Student: The target is a group-specific protein from Bacillales: MLTINLDEKQIEKMFLDELKKRLEQLERRHTFWDMKELCRQTCMSENNIKEKFFYDPRFPKYKIGGKWYFPAKECEEFLLTWIKEQPRN
The starting nanobody, numbered sequentially along its chain, is: DVQLVESGGGVVQPGGSLRLSCVASGYALSRYNMGWYRQAPGKEREKVAHIAWFGFTDYADSAKGRFTISRDESKNTVYLQMNSLRPEDTAAYYCRALYYGSDDSYWGQGTLVTVSS

Co-folded model of the target and the binder:
Amino acid sequence: MLTINLDEKQIEKMFLDELKKRLEQLERRHTFWDMKELCRQTCMSENNIKEKFFYDPRFPKYKIGGKWYFPAKECEEFLLTWIKEQPRN
Amino acid sequence: DVQLVESGGGVVQPGGSLRLSCVASGYALSRYNMGWYRQAPGKEREKVAHIAWFGFTDYADSAKGRFTISRDESKNTVYLQMNSLRPEDTAAYYCRALYYGSDDSYWGQGTLVTVSS
Repeated sequence: MLTINLDEKQIEKMFLDELKKRLEQLERRHTFWDMKELCRQTCMSENNIKEKFFYDPRFPKYKIGGKWYFPAKECEEFLLTWIKEQPRN
Repeated sequence: DVQLVESGGGVVQPGGSLRLSCVASGYALSRYNMGWYRQAPGKEREKVAHIAWFGFTDYADSAKGRFTISRDESKNTVYLQMNSLRPEDTAAYYCRALYYGSDDSYWGQGTLVTVSS
């Protein structure tokens, strides 16, 4: 008789609930961000973005019809690299 | 199902310091944009500090140079170190979590900070 069977089912349910939440969040992601979405995803103002990395040659951006669009996955990869290059202070 | 619990508020003299903590339960903070907001009586809630999921930090003008936001992923905790406190910093302070890629945000219940002589 497994006295920890109840604990295992509780842990399993917690894991499955978290996994389901993560999958639902991924399904709601946009493939491309506009400037408003870039600001929301980075928690930076447009001015901060333009001062910090907007003009970095590695930053993936496309201008279509007078508006800027940013491929979400490539931006995530860029940001993770870029932050490691910033001053520690 | 993210639950946020703030702590560390209290009464302090002008010029004093407090460290606020926000403990998240159930989920790792590495994918969350985290922030501290405050609301004084009769005022609208305002941003104080943010830390993005990738580590970038930003501050309201009123907090720059005095407050520092940080996080400890091993403890699932976000901190706000408040130095050189002033009476106008008196407010309820709230932690906010926004999962990156989501429109939904989560708020803690708040912790009260009172700065008085």
All structures and binding effects here are computed estimates that would need confirming by experiment.

Does the A52Q variant, changed in the binder's CDR2, bind more tightly or more loosely than the starting design?

Tutor: More loosely, by prediction, so the starting design remains the parent. Glutamine is longer and more polar than alanine, but neither design settles into a reliable pose, so no contact explains the difference.

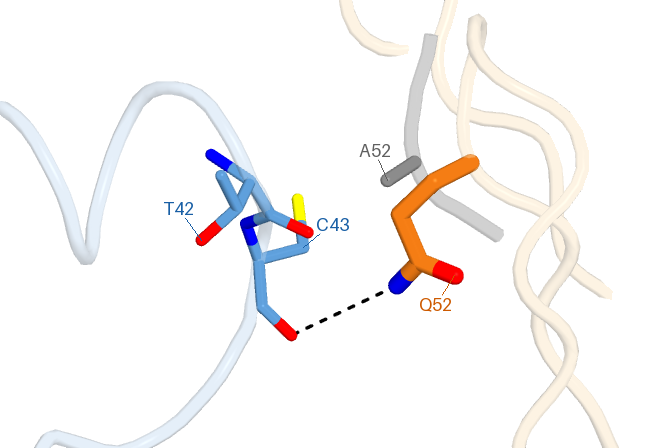
A52Q is shown near target T42 and C43, with the old side chain gray, the new one orange and target residues blue. Dashes in these pictures mark polar contacts in a single prediction; the text goes by what most predictions agree on, which may be fewer bonds.

Student: Would you keep or drop Y100R, in CDR3?

Tutor: Keep it; predicted binding improves, and this variant becomes the parent. With tyrosine there is no dependable pose, whereas R100 hydrogen-bonds to target Q41 and forms a salt bridge with target E76, both on helices. A long, positive side chain reaching an acidic partner plausibly anchors the loop.

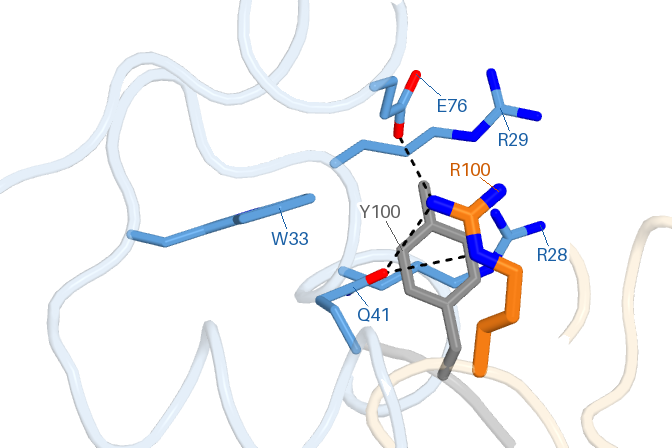
Y100R is shown with target W33, Q41 and E76.

Student: Comment on whether W53Y in CDR2, together with Y99R in CDR3, favors binding.

Tutor: The pair disfavors predicted binding. In the parent, W53 hydrogen-bonds to the backbone of target Q41 and rests against E76, L79 and L80, while Y99 has no lasting contact. The variant has no reliable pose. Losing tryptophan's broad ring is a plausible cause, but the two swaps cannot be separated.

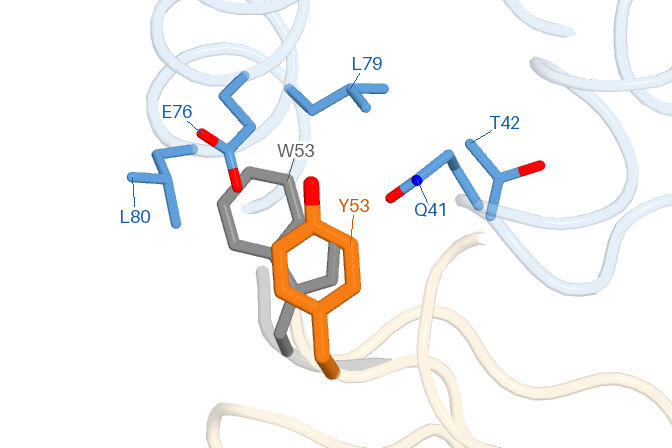
W53Y is shown with target Q41, E76, L79 and L80.

Student: Does F54I, in CDR2, tighten or loosen binding?

Tutor: It loosens it greatly in the model. The binder's F54 sits against target T42, L79, W82 and I83, a largely nonpolar helical surface. With isoleucine, no convincing pose remains. Both side chains are hydrophobic, so the patch seems to need the size or flat shape of the ring.

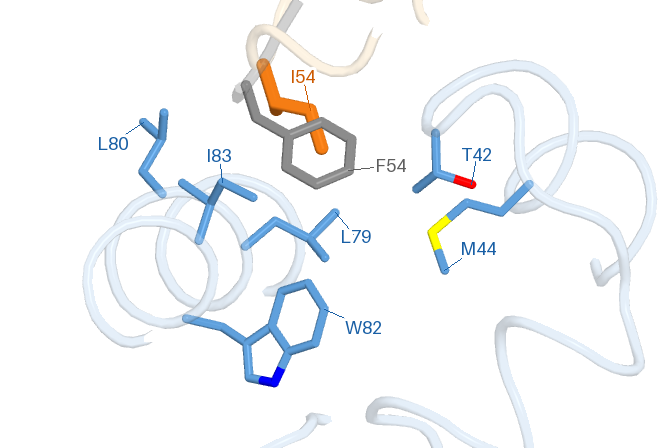
F54I is shown with target T42, L79, W82 and I83.

Student: Keep or drop Y27R, in CDR1?

Tutor: Either way; predicted binding hardly shifts, and the parent retains tyrosine. Neither residue touches the target consistently, which probably explains why adding a charge matters so little.

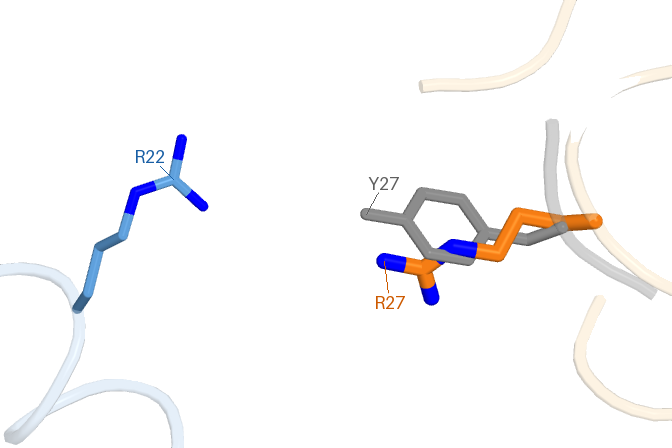
Y27R is shown with target R22.

Student: What is the effect of G101Y, in CDR3?

Tutor: It strongly favors predicted binding and gives us a new parent. G101 offers only a backbone hydrogen bond to target R40, whereas Y101 lies against target Q25 and the loop residues R28 and R29. An aromatic ring suits the long stems and flat charged ends of arginines.

The neighbors adjust too. Binder Y99 and R100 gain backbone hydrogen bonds to R40, binder H50 leaves target C43, and binder R31 comes near the like charge of target R29. The benefit may reflect both the ring and a reseated CDR3.

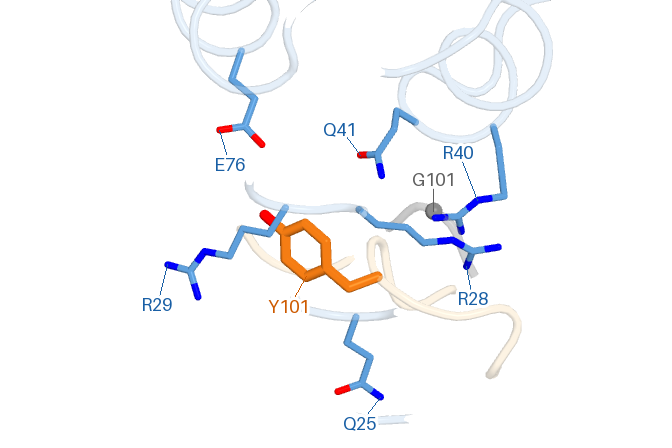
G101Y is shown with target Q25, R28, R29 and R40, the old binder laid onto the new pose.

Student: Is binding tighter or looser with Y101R?

Tutor: Looser, the model predicts. Arginine gives up the ring's packing on target Q25, R28 and R29 and only grazes E27, R40 and E76. Binder D103 loses its salt bridge to target R28, and R31 is no longer near R29. A positive side chain is probably a poor match for this arginine-rich stretch.

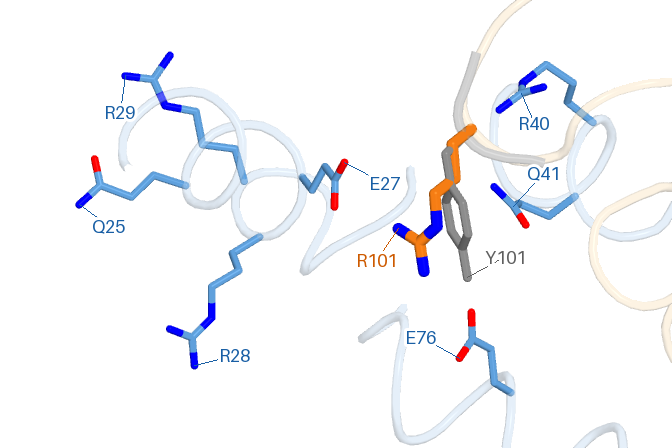
Y101R is shown with target Q25, E27, R28, R29, R40 and E76.

Student: Would you keep R31T, in CDR1?

Tutor: Either way; computed binding stays about level, so the parent is unchanged. Binder R31 sits near target R29, positive beside positive, while threonine makes no stable contact. Removing that pairing brings no clear gain, suggesting that any repulsion is mild.

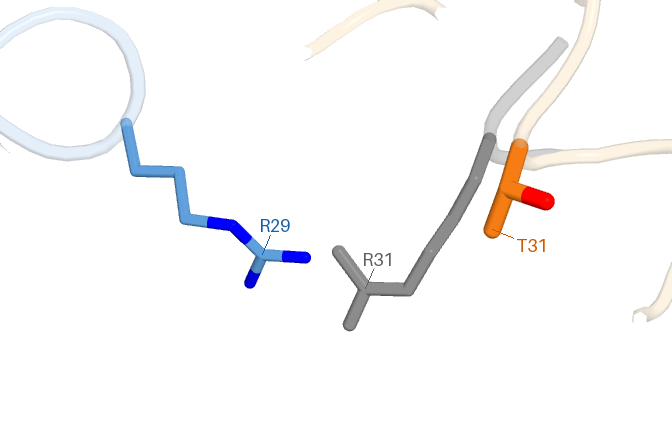
R31T is shown with target R29.

Student: Comment on F56R in CDR2 combined with Y101G.

Tutor: Together they strongly disfavor predicted binding. The parent's F56 covers target M44, W82 and I83, and its Y101 leans on Q25, R28 and R29. With both rings gone, the pose becomes uncertain. Glycine undoes an earlier gain and arginine puts charge against a greasy patch, so both may contribute, in unknown shares.

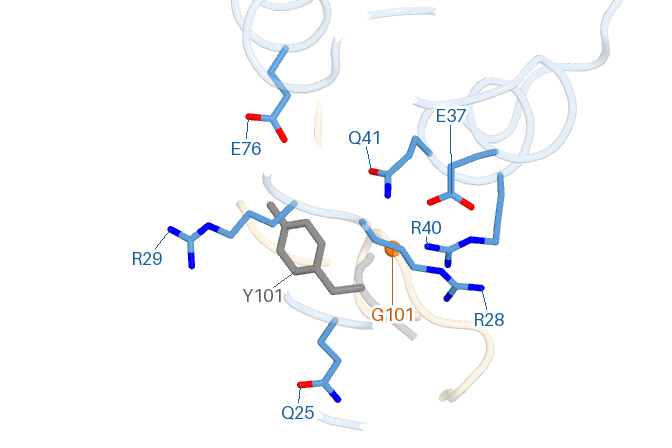
Y101G is shown with target Q25, R28, R29 and R40, the variant laid onto the parent's pose.

Student: Does R31S bind more tightly or more loosely than the parent?

Tutor: Neither; it is predicted to bind about as well, and R31 stays. Like threonine, serine removes the positive charge near target R29 without making a regular contact of its own. This position appears tolerant.

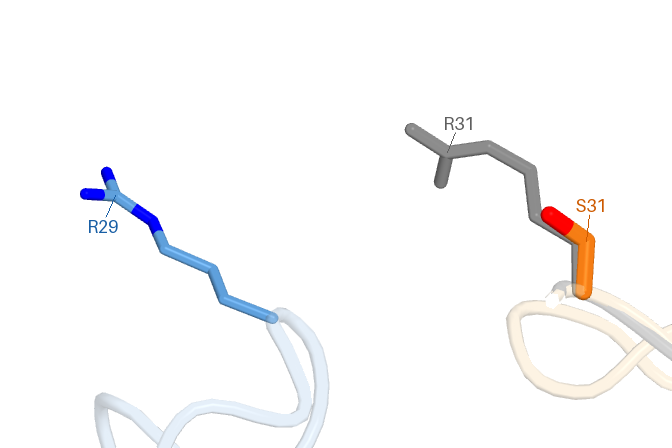
R31S is shown with target R29.

Student: Keep or drop F56W together with S102G, in CDR3?

Tutor: Keep them; modeled binding improves, and the double variant becomes the parent. W56 preserves phenylalanine's contacts with target M44, W82 and I83 and also reaches K52. G102 makes the same backbone hydrogen bond to target R40 as serine, and binder A52 now touches target T42. The larger ring may cover more surface, and glycine may ease the loop's turn, but neither swap can be credited alone.

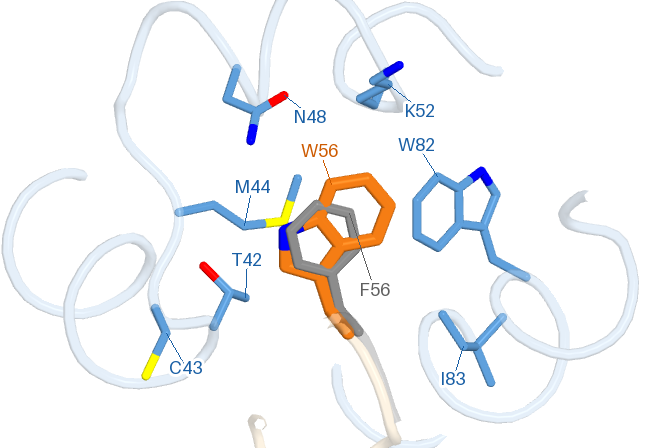
F56W is shown with target M44, K52, W82 and I83.

Student: Does Y99F favor or disfavor binding?

Tutor: It does neither in the predictions, so Y99 stays. Both residues hydrogen-bond to target R40 through their backbone, which needs no side-chain hydroxyl. Phenylalanine adds packing against target Q25, while binder A52 loses its contact with T42, with no clear net effect.

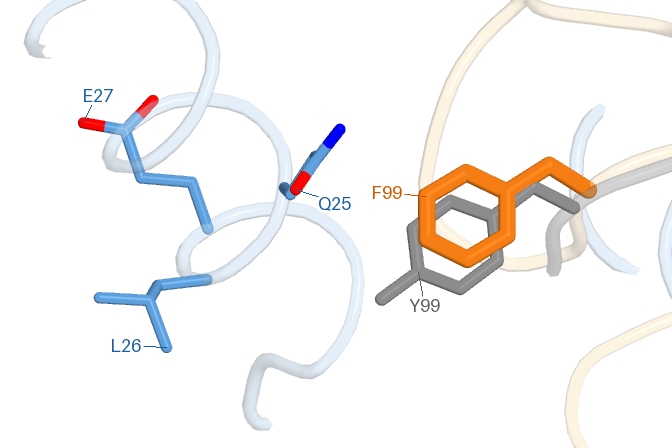
Y99F is shown with target Q25, L26 and E27.

Student: Is a variant carrying A52T and R100Q tighter or looser?

Tutor: Much looser, as computed. A52 fits against target T42 and C43, while T52 touches only C43. Q100 still hydrogen-bonds to target R40, Q41 and E76, but loses arginine's salt bridge to E76 and its backbone bond to Q41. Binder N33 also loses its hydrogen bonds to the R40 and Q41 backbone and its contact with C43.

New contacts appear: binder R31 pairs with target E76, and binder W53 and Y101 hydrogen-bond to target Q41 and W33, respectively. They evidently do not compensate. Lost charge at 100, crowding at 52, or both could be responsible.

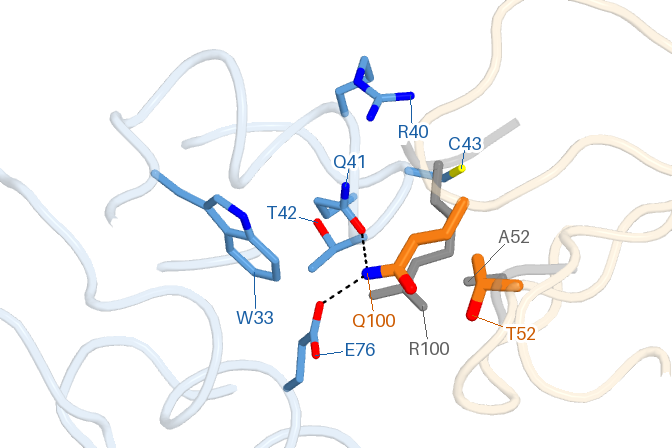
R100Q and A52T are shown with target R40, Q41, T42, C43 and E76.

Student: Would you keep or drop F54S?

Tutor: Drop it; predicted binding suffers badly. Small, polar serine replaces the ring lying on target T42, L79, W82 and I83, and the model no longer places the binder reliably. Taken with the isoleucine result, this suggests that the patch calls for an aromatic ring.

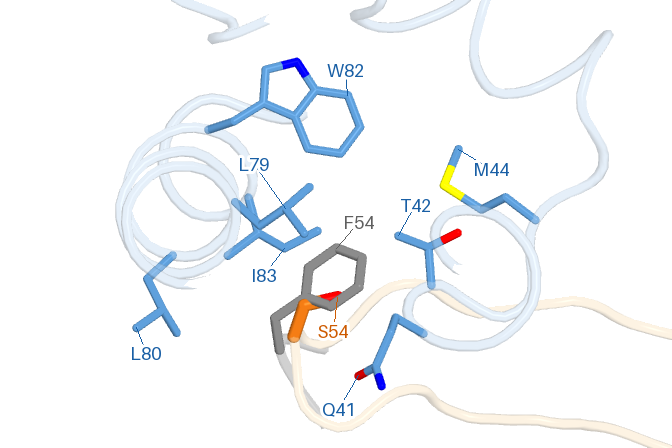
F54S is shown with target T42, L79, W82 and I83, the variant laid onto the parent's pose.

Student: Comment on how Y101Q affects binding.

Tutor: It disfavors binding in the model. In this parent, Y101 rests on target R29, whereas glutamine merely brushes H30, R40 and Q41. Glutamine is neutral, so charge repulsion cannot explain every loss at this position. What glycine, arginine and glutamine all lack is an aromatic ring, the likelier common cause.

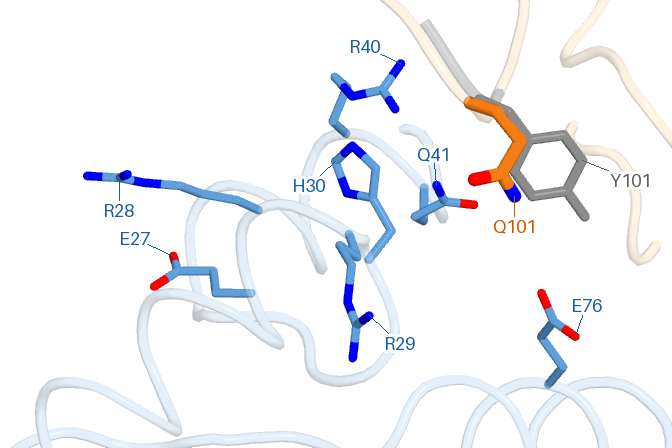
Y101Q is shown with target R29, H30, R40 and Q41.

Student: Does R100Y make binding tighter or looser?

Tutor: Far looser, by prediction. Tyrosine retains the backbone hydrogen bonds to target R40 and Q41 but loses the side-chain bond to Q41 and the salt bridge to E76. Binder R31 pairs with E76 instead, apparently a poor substitute. As a single swap, this points to the arginine side chain itself as important at 100.

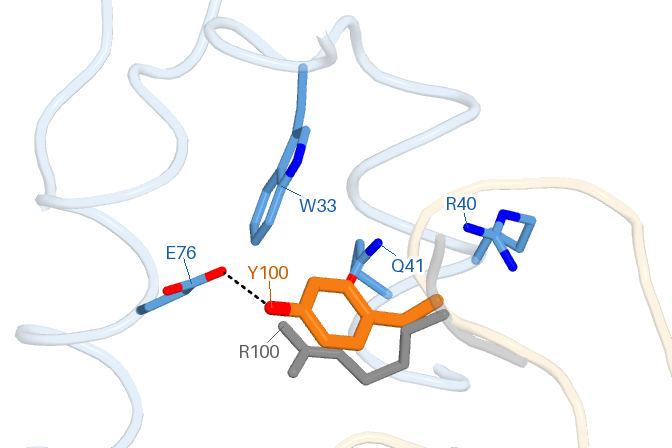
R100Y is shown with target R40, Q41 and E76.

Student: Keep or drop W53E?

Tutor: Drop it; computed binding falls sharply. W53 hydrogen-bonds to the backbone of target Q41 and lies against E76 and L80, while the glutamate variant has no trustworthy pose. Glutamate lacks both the broad ring and its hydrogen-bond donor, and would probably bring negative charge close to E76.

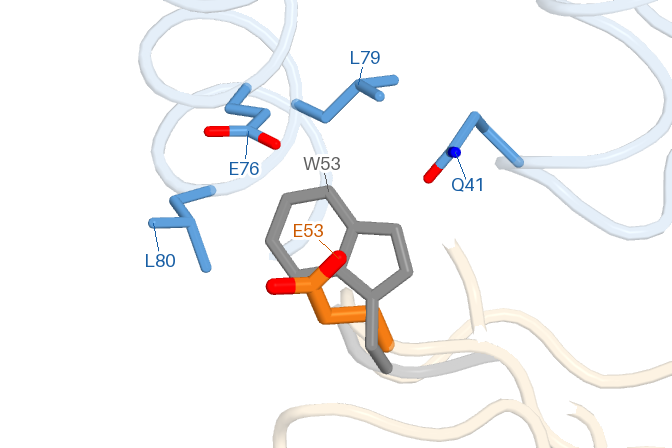
W53E is shown with target Q41, E76, L79 and L80, the variant laid onto the parent's pose.

Student: Which design is best overall?

Tutor: The parent carrying F56W, Y100R, G101Y and S102G. It is predicted to bind far better than the starting design, with a confidently modeled interface.
Its sequence is: DVQLVESGGGVVQPGGSLRLSCVASGYALSRYNMGWYRQAPGKEREKVAHIAWFGWTDYADSAKGRFTISRDESKNTVYLQMNSLRPEDTAAYYCRALYRYGDDSYWGQGTLVTVSS

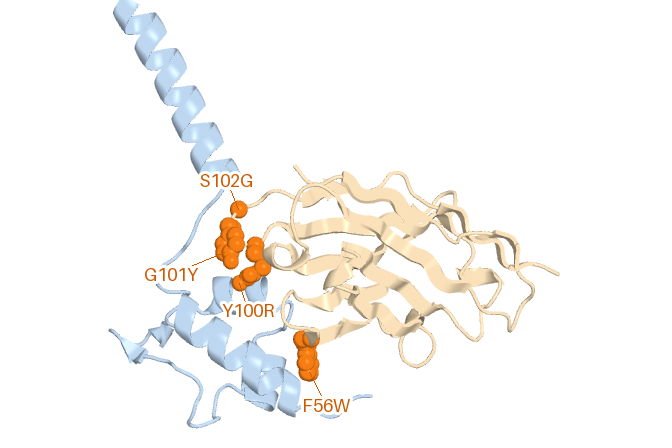
The final complex is shown with the target pale blue, the binder pale orange and side chains that differ from the start as orange spheres.

Student: What does this target want from a binder?

Tutor: The predictions favor large aromatic side chains in CDR2: W53 against target E76 and L80, F54 against T42, L79, W82 and I83, and W56 against M44, K52, W82 and I83, though W56's advantage is seen only alongside G102. Nearby, small A52 fits against target T42 and C43, and N33 in CDR1 bonds to the backbone of R40 and Q41.

In CDR3, they favor arginine at 100 to engage target Q41 and E76, tyrosine at 101 to lie against R29, and backbone hydrogen bonds from 99, 100 and 102 to R40. Binder positions 27 and 31 tolerate the swaps tried, as does 99 with phenylalanine.

They argue against giving up the ring at 54 or 101, placing an acid at 53, or replacing R100. More tentatively, avoid enlarging A52 or putting a charge at 56.